# Design review: a minibinder along the last strand of a UspA domain

The surface covered here is the target's last β-strand together with the helix faces on either side of it. The target is a UspA domain-containing protein from Pseudomonadota, and the binder is a minibinder of 76 residues. Both the structures and the verdicts on binding were computed from modelled interfaces; nothing was measured.

Target sequence: MSKLILVPVDGSEHSQKAIEFAADWAKTHDGKLHLLHVPEPMTGDEVLVMGGASLTLHATREELEEAGNAILAAAVDVAKSTGQEHVETSLVIGDPAHKIVAKADELNADMIVLGTRGLGEWKSLMLGSVSHKVMQLAHCSCVTVR

Starting binder sequence: EIKEVWAYVKKKFIKEFKKKFKGYPLLIIPFKDEDDDDDDDDDYGYLVVIYYDDNEEDEDKLNEILDFLIELNKRR

The two are predicted to dock like this:
Amino acid sequence: MSKLILVPVDGSEHSQKAIEFAADWAKTHDGKLHLLHVPEPMTGDEVLVMGGASLTLHATREELEEAGNAILAAAVDVAKSTGQEHVETSLVIGDPAHKIVAKADELNADMIVLGTRGLGEWKSLMLGSVSHKVMQLAHCSCVTVR
Amino acid sequence: EIKEVWAYVKKKFIKEFKKKFKGYPLLIIPFKDEDDDDDDDDDYGYLVVIYYDDNEEDEDKLNEILDFLIELNKRR
Repeated sequence: MSKLILVPVDGSEHSQKAIEFAADWAKTHDGKLHLLHVPEPMTGDEVLVMGGASLTLHATREELEEAGNAILAAAVDVAKSTGQEHVETSLVIGDPAHKIVAKADELNADMIVLGTRGLGEWKSLMLGSVSHKVMQLAHCSCVTVR
Repeated sequence: EIKEVWAYVKKKFIKEFKKKFKGYPLLIIPFKDEDDDDDDDDDYGYLVVIYYDDNEEDEDKLNEILDFLIELNKRR
């Protein structure tokens, strides 16, 4: 049975390292990759302005989807550059930790591969809040790559 | 260059995990940071840091560990 690896991606260098690790591991295990991007919706008050101005809330969602699709396209390119040809993608707006775990459950993923962070915000624990929550909440194996 | 992979091992599996990989280049740290207070015992576990270099032997050891973790998590 081929393995399914879920890789949450955010366009960062750490995300790229996670993709490369997962793609290389998948080759060894006849595996498939599923790349997931979870943009968070904008917080705060939004005002809808019709006519010649953009809809603040609607434009924010469309901007998140457009940017997220670009992030996923780049992530697919990274995965393919390592020789992985079995790559699927999802874009899901919401709370990253919950959506990552939900997608892993939905797909019956064998492993979640995370990058440590998009930016080096913390060094003492080497985990971001999303990675921390996912590692505790996931029902499958969860691995962080530096 | 020495690389790290961090894996989470639930409390209920750590004893078996330690036994299986005795002698491997591992660092095991309690994963008790910032807990949600209503977590059950399964939310307390261990962060396993696996050290490896870009060579066949170290990568084989890494793959053994990750394969075992996948099998552990299929149990329940």

In the starting model, the binder's first strand ran beside the target's last one. Backbone hydrogen bonds joined binder W6 to target T144 and binder Y8 to target C142, while binder E4 formed a salt bridge with target R146. The binder's second helix crossed a patch made by target F21, W25 and H29, using L62, N63, L66, D67 and I70. Further along that helix, N73 reached target C140 and S141, and K74 paired with target D110. Binder F31, in a loop, covered target L127, H132, M135 and Q136.

## Round 1: Y8W, F31M, L66F, I70V

This round changed four binder contact residues together: Y8W, F31M, L66F and I70V. Predicted affinity decreased relative to the working design, which stayed as it was. Y8 had rested on target M135, F31 on the patch around it, L66 on target F21 and W25, and I70 on W25. The model gave no trustworthy placement for the variant, so its new contacts are unknown. The altered side-chain sizes may have disturbed a fitted apolar surface, but the four mutations cannot be separated.

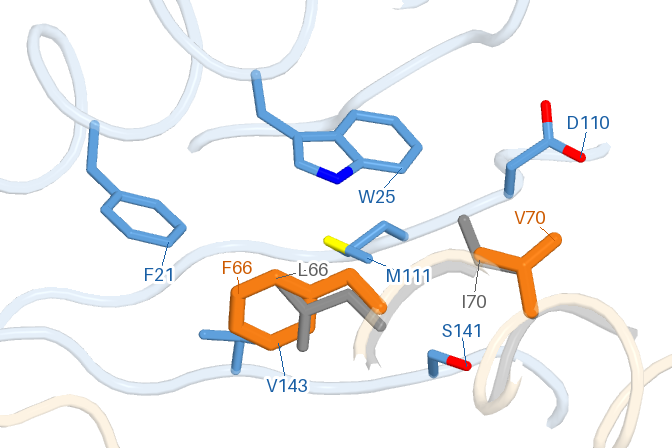
Close-up of L66F and I70V on the binder, old side chains gray and new ones orange, beside target F21, W25, D110, M111, S141 and V143 in blue. The close-ups each come from a single predicted structure, whose polar contacts are dashed; the text counts only contacts that most of the models share.

## Round 2: Y52L, L66E

Here Y52L was paired with L66E. The interface was predicted to bind much worse, and neither mutation was kept. Y52 had made only marginal contact with target F21, whereas L66 sat against both F21 and W25. No reliable pose came back. A likely reason is that glutamate brought negative charge to an aromatic, largely apolar patch, though Y52L was not tested alone.

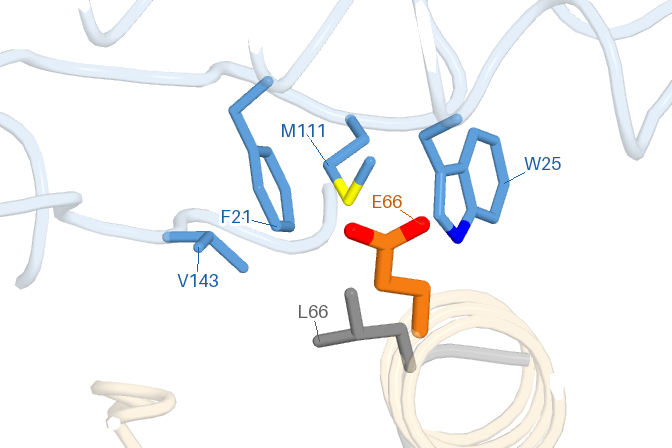
L66E laid onto the earlier design's pose, with target F21, W25, M111 and V143.

## Round 3: D67L, R76N

D67L changed the helix face opposite target H29, and R76N changed a loop residue near the binder's C-terminus. Predicted affinity for the target rose, and both mutations were carried forward. D67 had hydrogen-bonded to H29; L67 gave up that bond and lay against both W25 and H29. Position 76 had no steady contact before or after. The probable reason is that an apolar side chain suited the two aromatic rings better, although R76N came along with it.

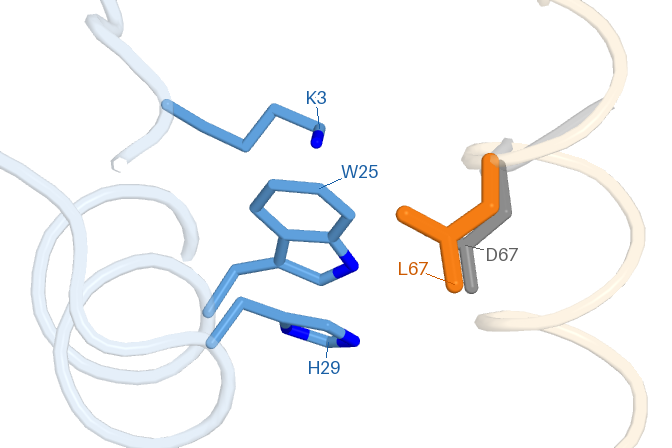
Close-up of D67L on the binder, with target K3, W25 and H29.

## Round 4: K10R, D33E

K10R kept a positive charge on the first strand, and D33E lengthened an acidic loop residue. Together they were predicted to leave binding about unchanged, so the working design kept K10 and D33. K10 had only grazed target A138 and H139, while R10 hydrogen-bonded to the backbone of A138. E33 touched target Q136, which D33 had not. These small polar gains may simply have been too weak to matter.

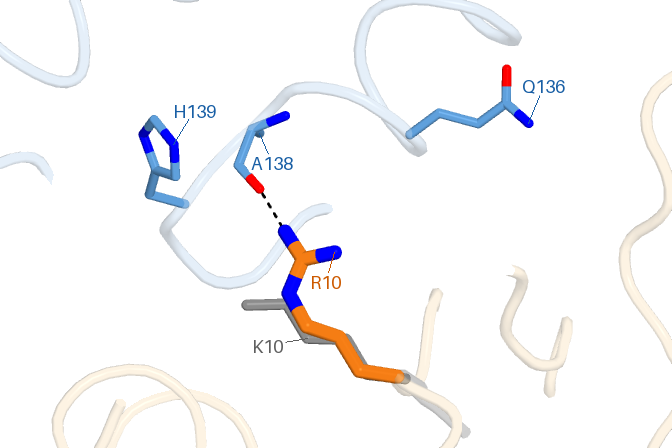
Close-up of K10R on the binder, with target Q136, A138 and H139.

## Round 5: W6L, I70L

Both mutations put leucine at a contact position, one on the first strand (W6L) and one on the second helix (I70L). The variant was expected to bind far less tightly than the working design, and it was set aside. W6 had touched target R146; L6 lost that contact and met target L125 instead, keeping the backbone bond to T144. L70 still touched W25 and D110 and added K3 and M111. The listed contacts do not account for so large a drop, and the pair leaves the responsible mutation unidentified.

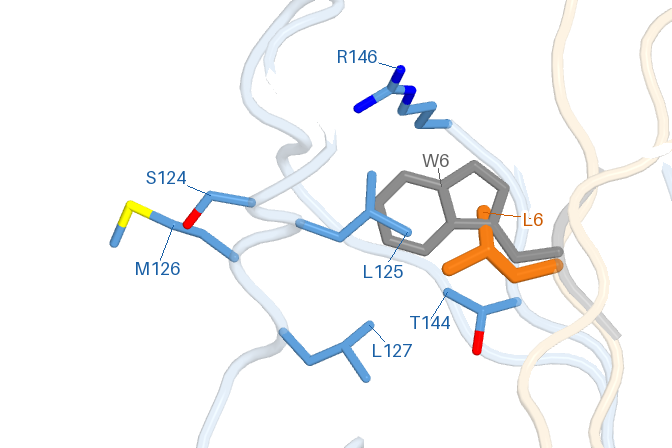
Close-up of W6L on the binder, with target S124, L125, M126, L127, T144 and R146.

## Round 6: W6D, K32P, N63D

W6D and N63D introduced acids at two contact positions, while K32P altered a loop residue at the fringe of the interface. The binder carrying all three was predicted to outperform the working design, and they were carried forward. D6 kept the backbone bond to target T144, added another hydrogen bond to that residue and formed a salt bridge with R146. D63 kept N63's bond to W25 and gained one to H29. P32, like K32, barely met H132 and Q136. Opposite charge at R146 is a plausible reason for the gain, but its share cannot be separated from that of N63D or K32P.

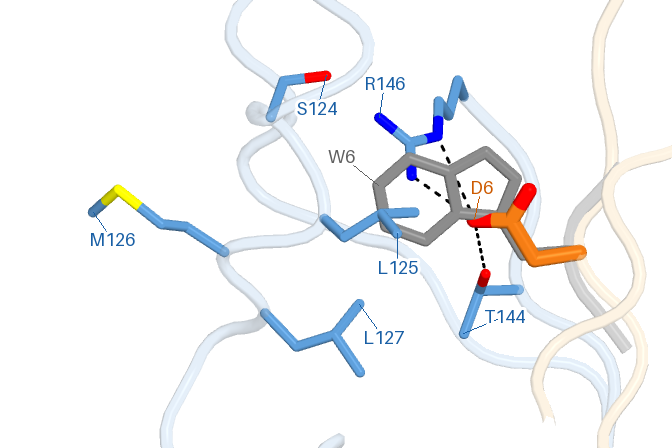
Close-up of W6D on the binder, with target S124, L125, M126, L127, T144 and R146.

## Round 7: K10R, D33E

K10R and D33E were tried again, now on the improved background. Predicted affinity was about matched to that of the working design, which did not change. R10 hydrogen-bonded to the backbone of target A138 and C140 and rested on H139, a fuller set of contacts than K10 had made. E33, like D33, met nothing steadily. As before, arginine's extra polar contacts seemed to bring no clear net benefit.

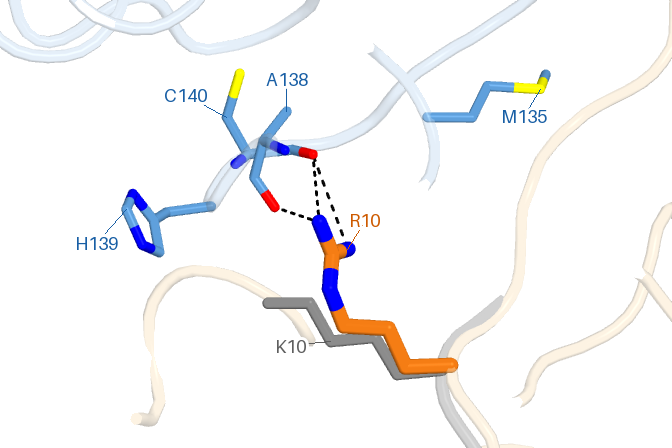
Close-up of K10R on the binder, with target M135, A138, H139 and C140.

## Round 8: K10R, N73D

K10R appeared once more, this time with N73D on the second helix. The interface was predicted to bind better, and both mutations entered the working design. R10 made the same contacts as in the previous round. D73 kept N73's hydrogen bond to target S141 and its contact with C140, and also touched S141 more closely. Since K10R with D33E had just left binding level on this same background, the gain probably owed more to N73D, perhaps because a charged acid made a stronger polar partner for S141.

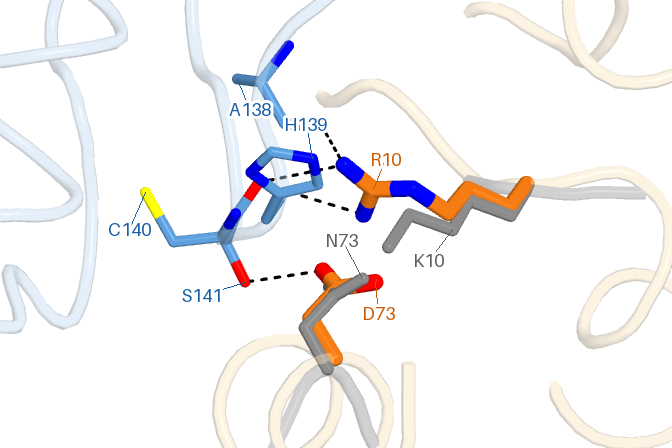
Close-up of N73D and K10R on the binder, with target A138, H139, C140 and S141.

## Round 9: Y8K, P32D

Y8K placed a positive charge in the middle of the first strand, and P32D put an acid in the loop. Predicted affinity fell far below that of the working design, and both were dropped. Y8 had covered target M135 and held a backbone bond to C142; P32 had been marginal. The variant gave no dependable pose. Lysine's charge was probably a poor match for the apolar side of M135, though P32D may also have contributed.

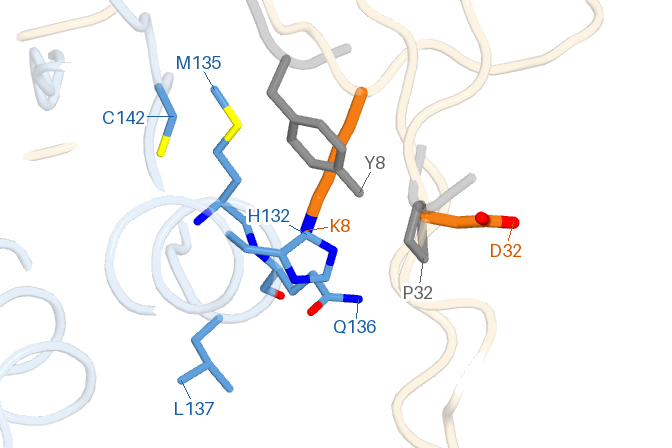
Y8K and P32D laid onto the earlier design's pose, with target H132, M135, Q136, L137 and C142.

## Round 10: D6E, P32K, L67D, N76Q

Two of these mutations, P32K and L67D, restored starting residues; D6E and N76Q each lengthened a side chain. The set was predicted to weaken binding, and the working design stayed put. E6 kept its hydrogen bonds to target T144 but lost the salt bridge with R146. D67 bonded to H29 again but no longer covered W25. Q76 kept N76's bond to the backbone of H139. The lost ion pair and lost apolar cover are both reasonable explanations, and nothing here divides the blame.

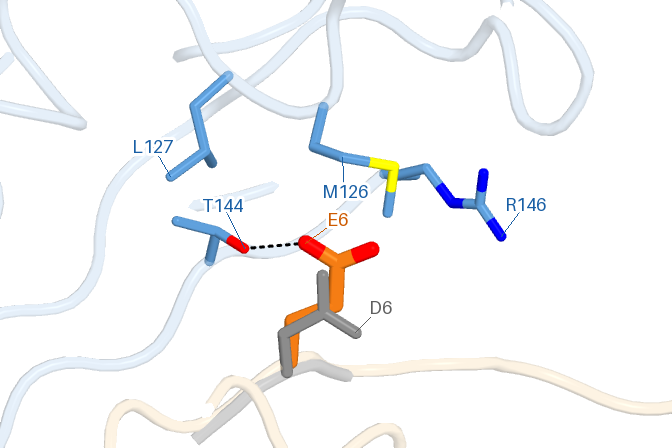
Close-up of D6E on the binder, with target M126, L127, T144 and R146.

## Round 11: R10Q, F31Q, L62H, N76S

All four mutations, R10Q, F31Q, L62H and N76S, changed residues that touched the target. The variant was expected to bind far less tightly than the working design and was not kept. R10 and N76 had bonded to backbone around H139, F31 had covered L127, H132 and M135, and L62 had sat on F21. The modelled placement could not be trusted. Polar side chains at 31 and 62 may have cost apolar contact, but the mutations were not tested apart.

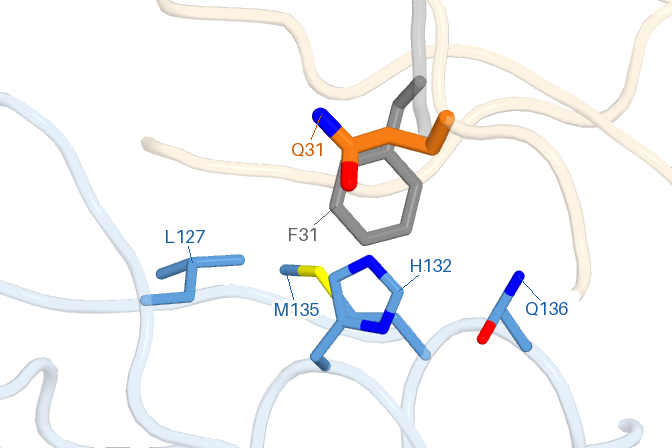
F31Q laid onto the earlier design's pose, with target L127, H132, M135 and Q136.

## Round 12: Y8R, R10I, L67M

Y8R added a positive charge on the first strand, R10I removed one, and L67M exchanged one apolar side chain for another on the helix. This binder was predicted to underperform the working design by a wide margin, and it was rejected. Y8 had covered M135, R10 had bonded to the backbone of A138 and C140, and L67 had covered W25 and H29. With no confident model, their replacements' contacts are unknown. Charge against M135 is again a likely problem, with the other two mutations as possible contributors.

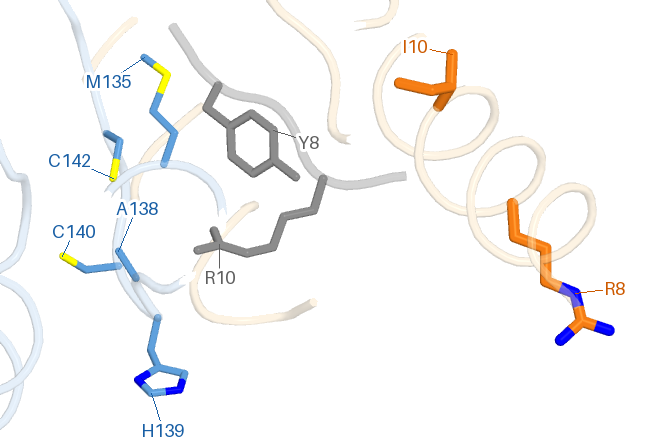
Y8R and R10I laid onto the earlier design's pose, with target M135, A138, H139, C140 and C142.

## Round 13: D6E, L67I, I70W, N76D

This round combined D6E with L67I, I70W and N76D. Predicted affinity decreased sharply relative to the working design, so none was adopted. D6 had held R146 and T144, L67 had covered W25 and H29, I70 had touched K3, W25, D110 and M111, and N76 had bonded to the backbone of H139. No usable interface was returned. Tryptophan's bulk at 70 may have been hard to accommodate, but that remains a guess among four mutations.

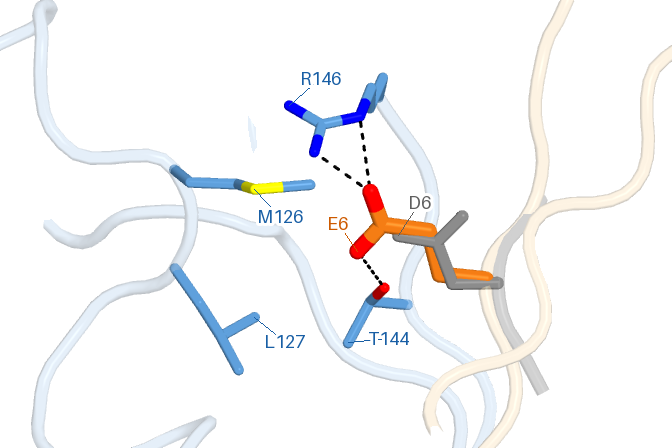
Close-up of D6E on the binder, with target M126, L127, T144 and R146.

## Round 14: D43P, L69F

D43P fell in a loop at the edge of the interface, and L69F fell on the helix beside target S141. The interface was predicted to bind worse, and both residues reverted. F69 kept L69's backbone bond to S141 and reached further, onto C142 and V143. D43's faint contact with Q136 disappeared, as did R10's contact with H139. Added contact at 69 evidently did not ensure a better prediction; the bulkier ring may have carried a cost the contacts do not show.

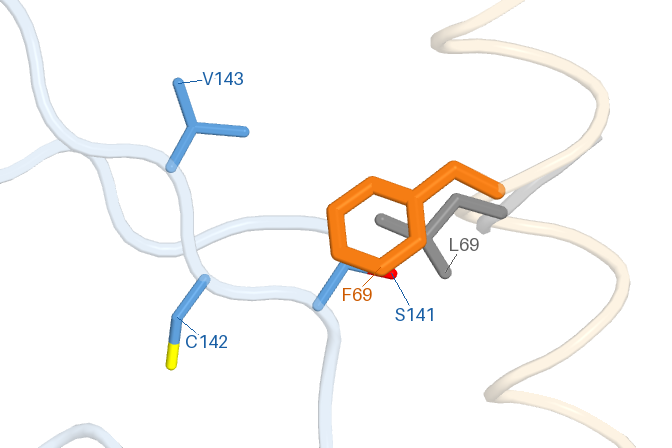
Close-up of L69F on the binder, with target S141, C142 and V143.

## Round 15: E4I, Y8F, F31L, D33E

E4I, Y8F and F31L made contact positions less polar or smaller, and D33E returned in the loop. Predicted affinity for the target rose, and all four were carried forward. I4 lost E4's salt bridge with R146 but kept the backbone bond and side-chain contact there, while D6 still paired with that arginine. F8 kept Y8's contact with M135 and its backbone bond to C142, and also touched C142's side chain. L31 barely met L127 and M135, but Y44 now bonded to H132. A more apolar strand face may have helped; no single mutation can be credited.

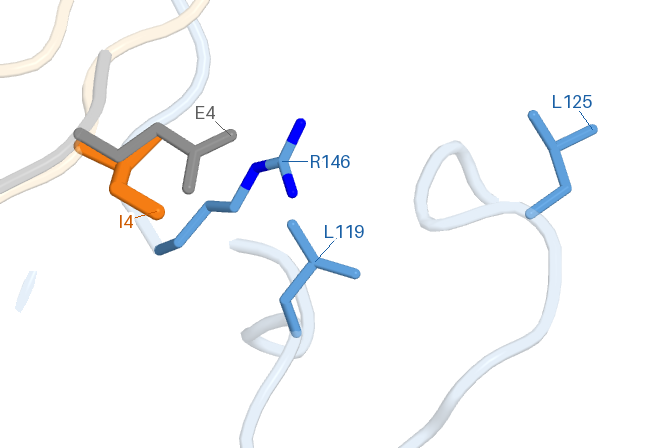
Close-up of E4I on the binder, with target L119, L125 and R146.

## Round 16: D6E, D73N

D6E returned alongside D73N, which restored the starting residue at 73. The pair was predicted to weaken binding, and the working design kept both aspartates. E6 held T144 and this time also kept the salt bridge with R146, so a lost ion pair cannot explain the result. N73 still bonded to S141 but covered it less. Y44 lost its contacts with H132 and Q136. Losing the acid at 73 may have mattered, in keeping with round 8, though D6E remains entangled with it.

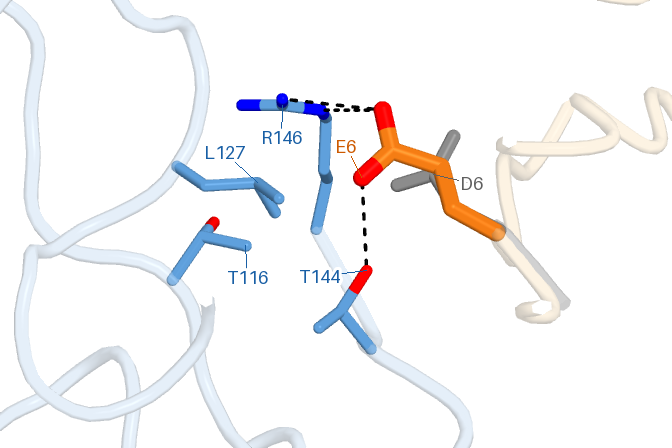
Close-up of D6E on the binder, with target T116, L127, T144 and R146.

## The resulting design

The design from round 15 remained the best, and it was predicted to bind far better than the starting binder. It carries E4I, W6D, Y8F, K10R, F31L, K32P, D33E, N63D, D67L, N73D and R76N.

Final binder sequence: EIKIVDAFVRKKFIKEFKKKFKGYPLLIIPLPEEDDDDDDDDDYGYLVVIYYDDNEEDEDKLDEILLFLIELDKRN

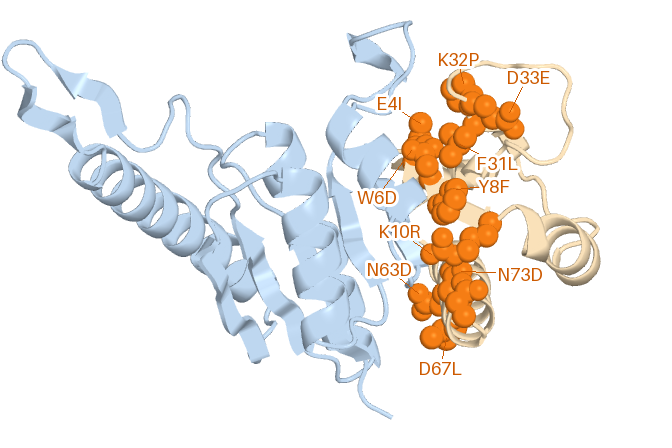
The whole final complex, target pale blue and binder pale orange, with the side chains that differ from the start as orange spheres.

## What this target wants from a binder

The predictions favor a binder strand that pairs with the target's last strand through backbone bonds to C142, T144 and R146. On that strand, position 6 favored aspartate, which can pair with R146 and bond to T144. Glutamate there appeared only in weaker variants, even when it kept the salt bridge, but always with other mutations. Position 8 favored an aromatic side chain over M135, with phenylalanine in the best design; both variants with a positive charge there fell far behind. Tryptophan also appeared in a weaker set, so size may matter too. Position 4 tolerated isoleucine while D6 served R146. Arginine at 10 looked acceptable, not decisive.

On the helix, the predictions favor apolar side chains at 62, 66 and 67 against F21, W25 and H29. Leucine at 67 has the best support: gaining it accompanied a rise and losing it accompanied falls, though never in isolation. Isoleucine at 70 and leucine at 69 are best left alone, since every replacement tried sat in a weaker variant, including ones that made more contacts. Aspartate at 73, facing S141, is comparatively well supported, and aspartate at 63 came in with a successful set.

The loop is less settled. F31 gave way to leucine in the best design, yet methionine and glutamine there came with losses, so its preference remains open. What to avoid is clearer: charge against F21, W25 or M135, bulkier rings on the packed helix, and the assumption that more contacts mean tighter predicted binding.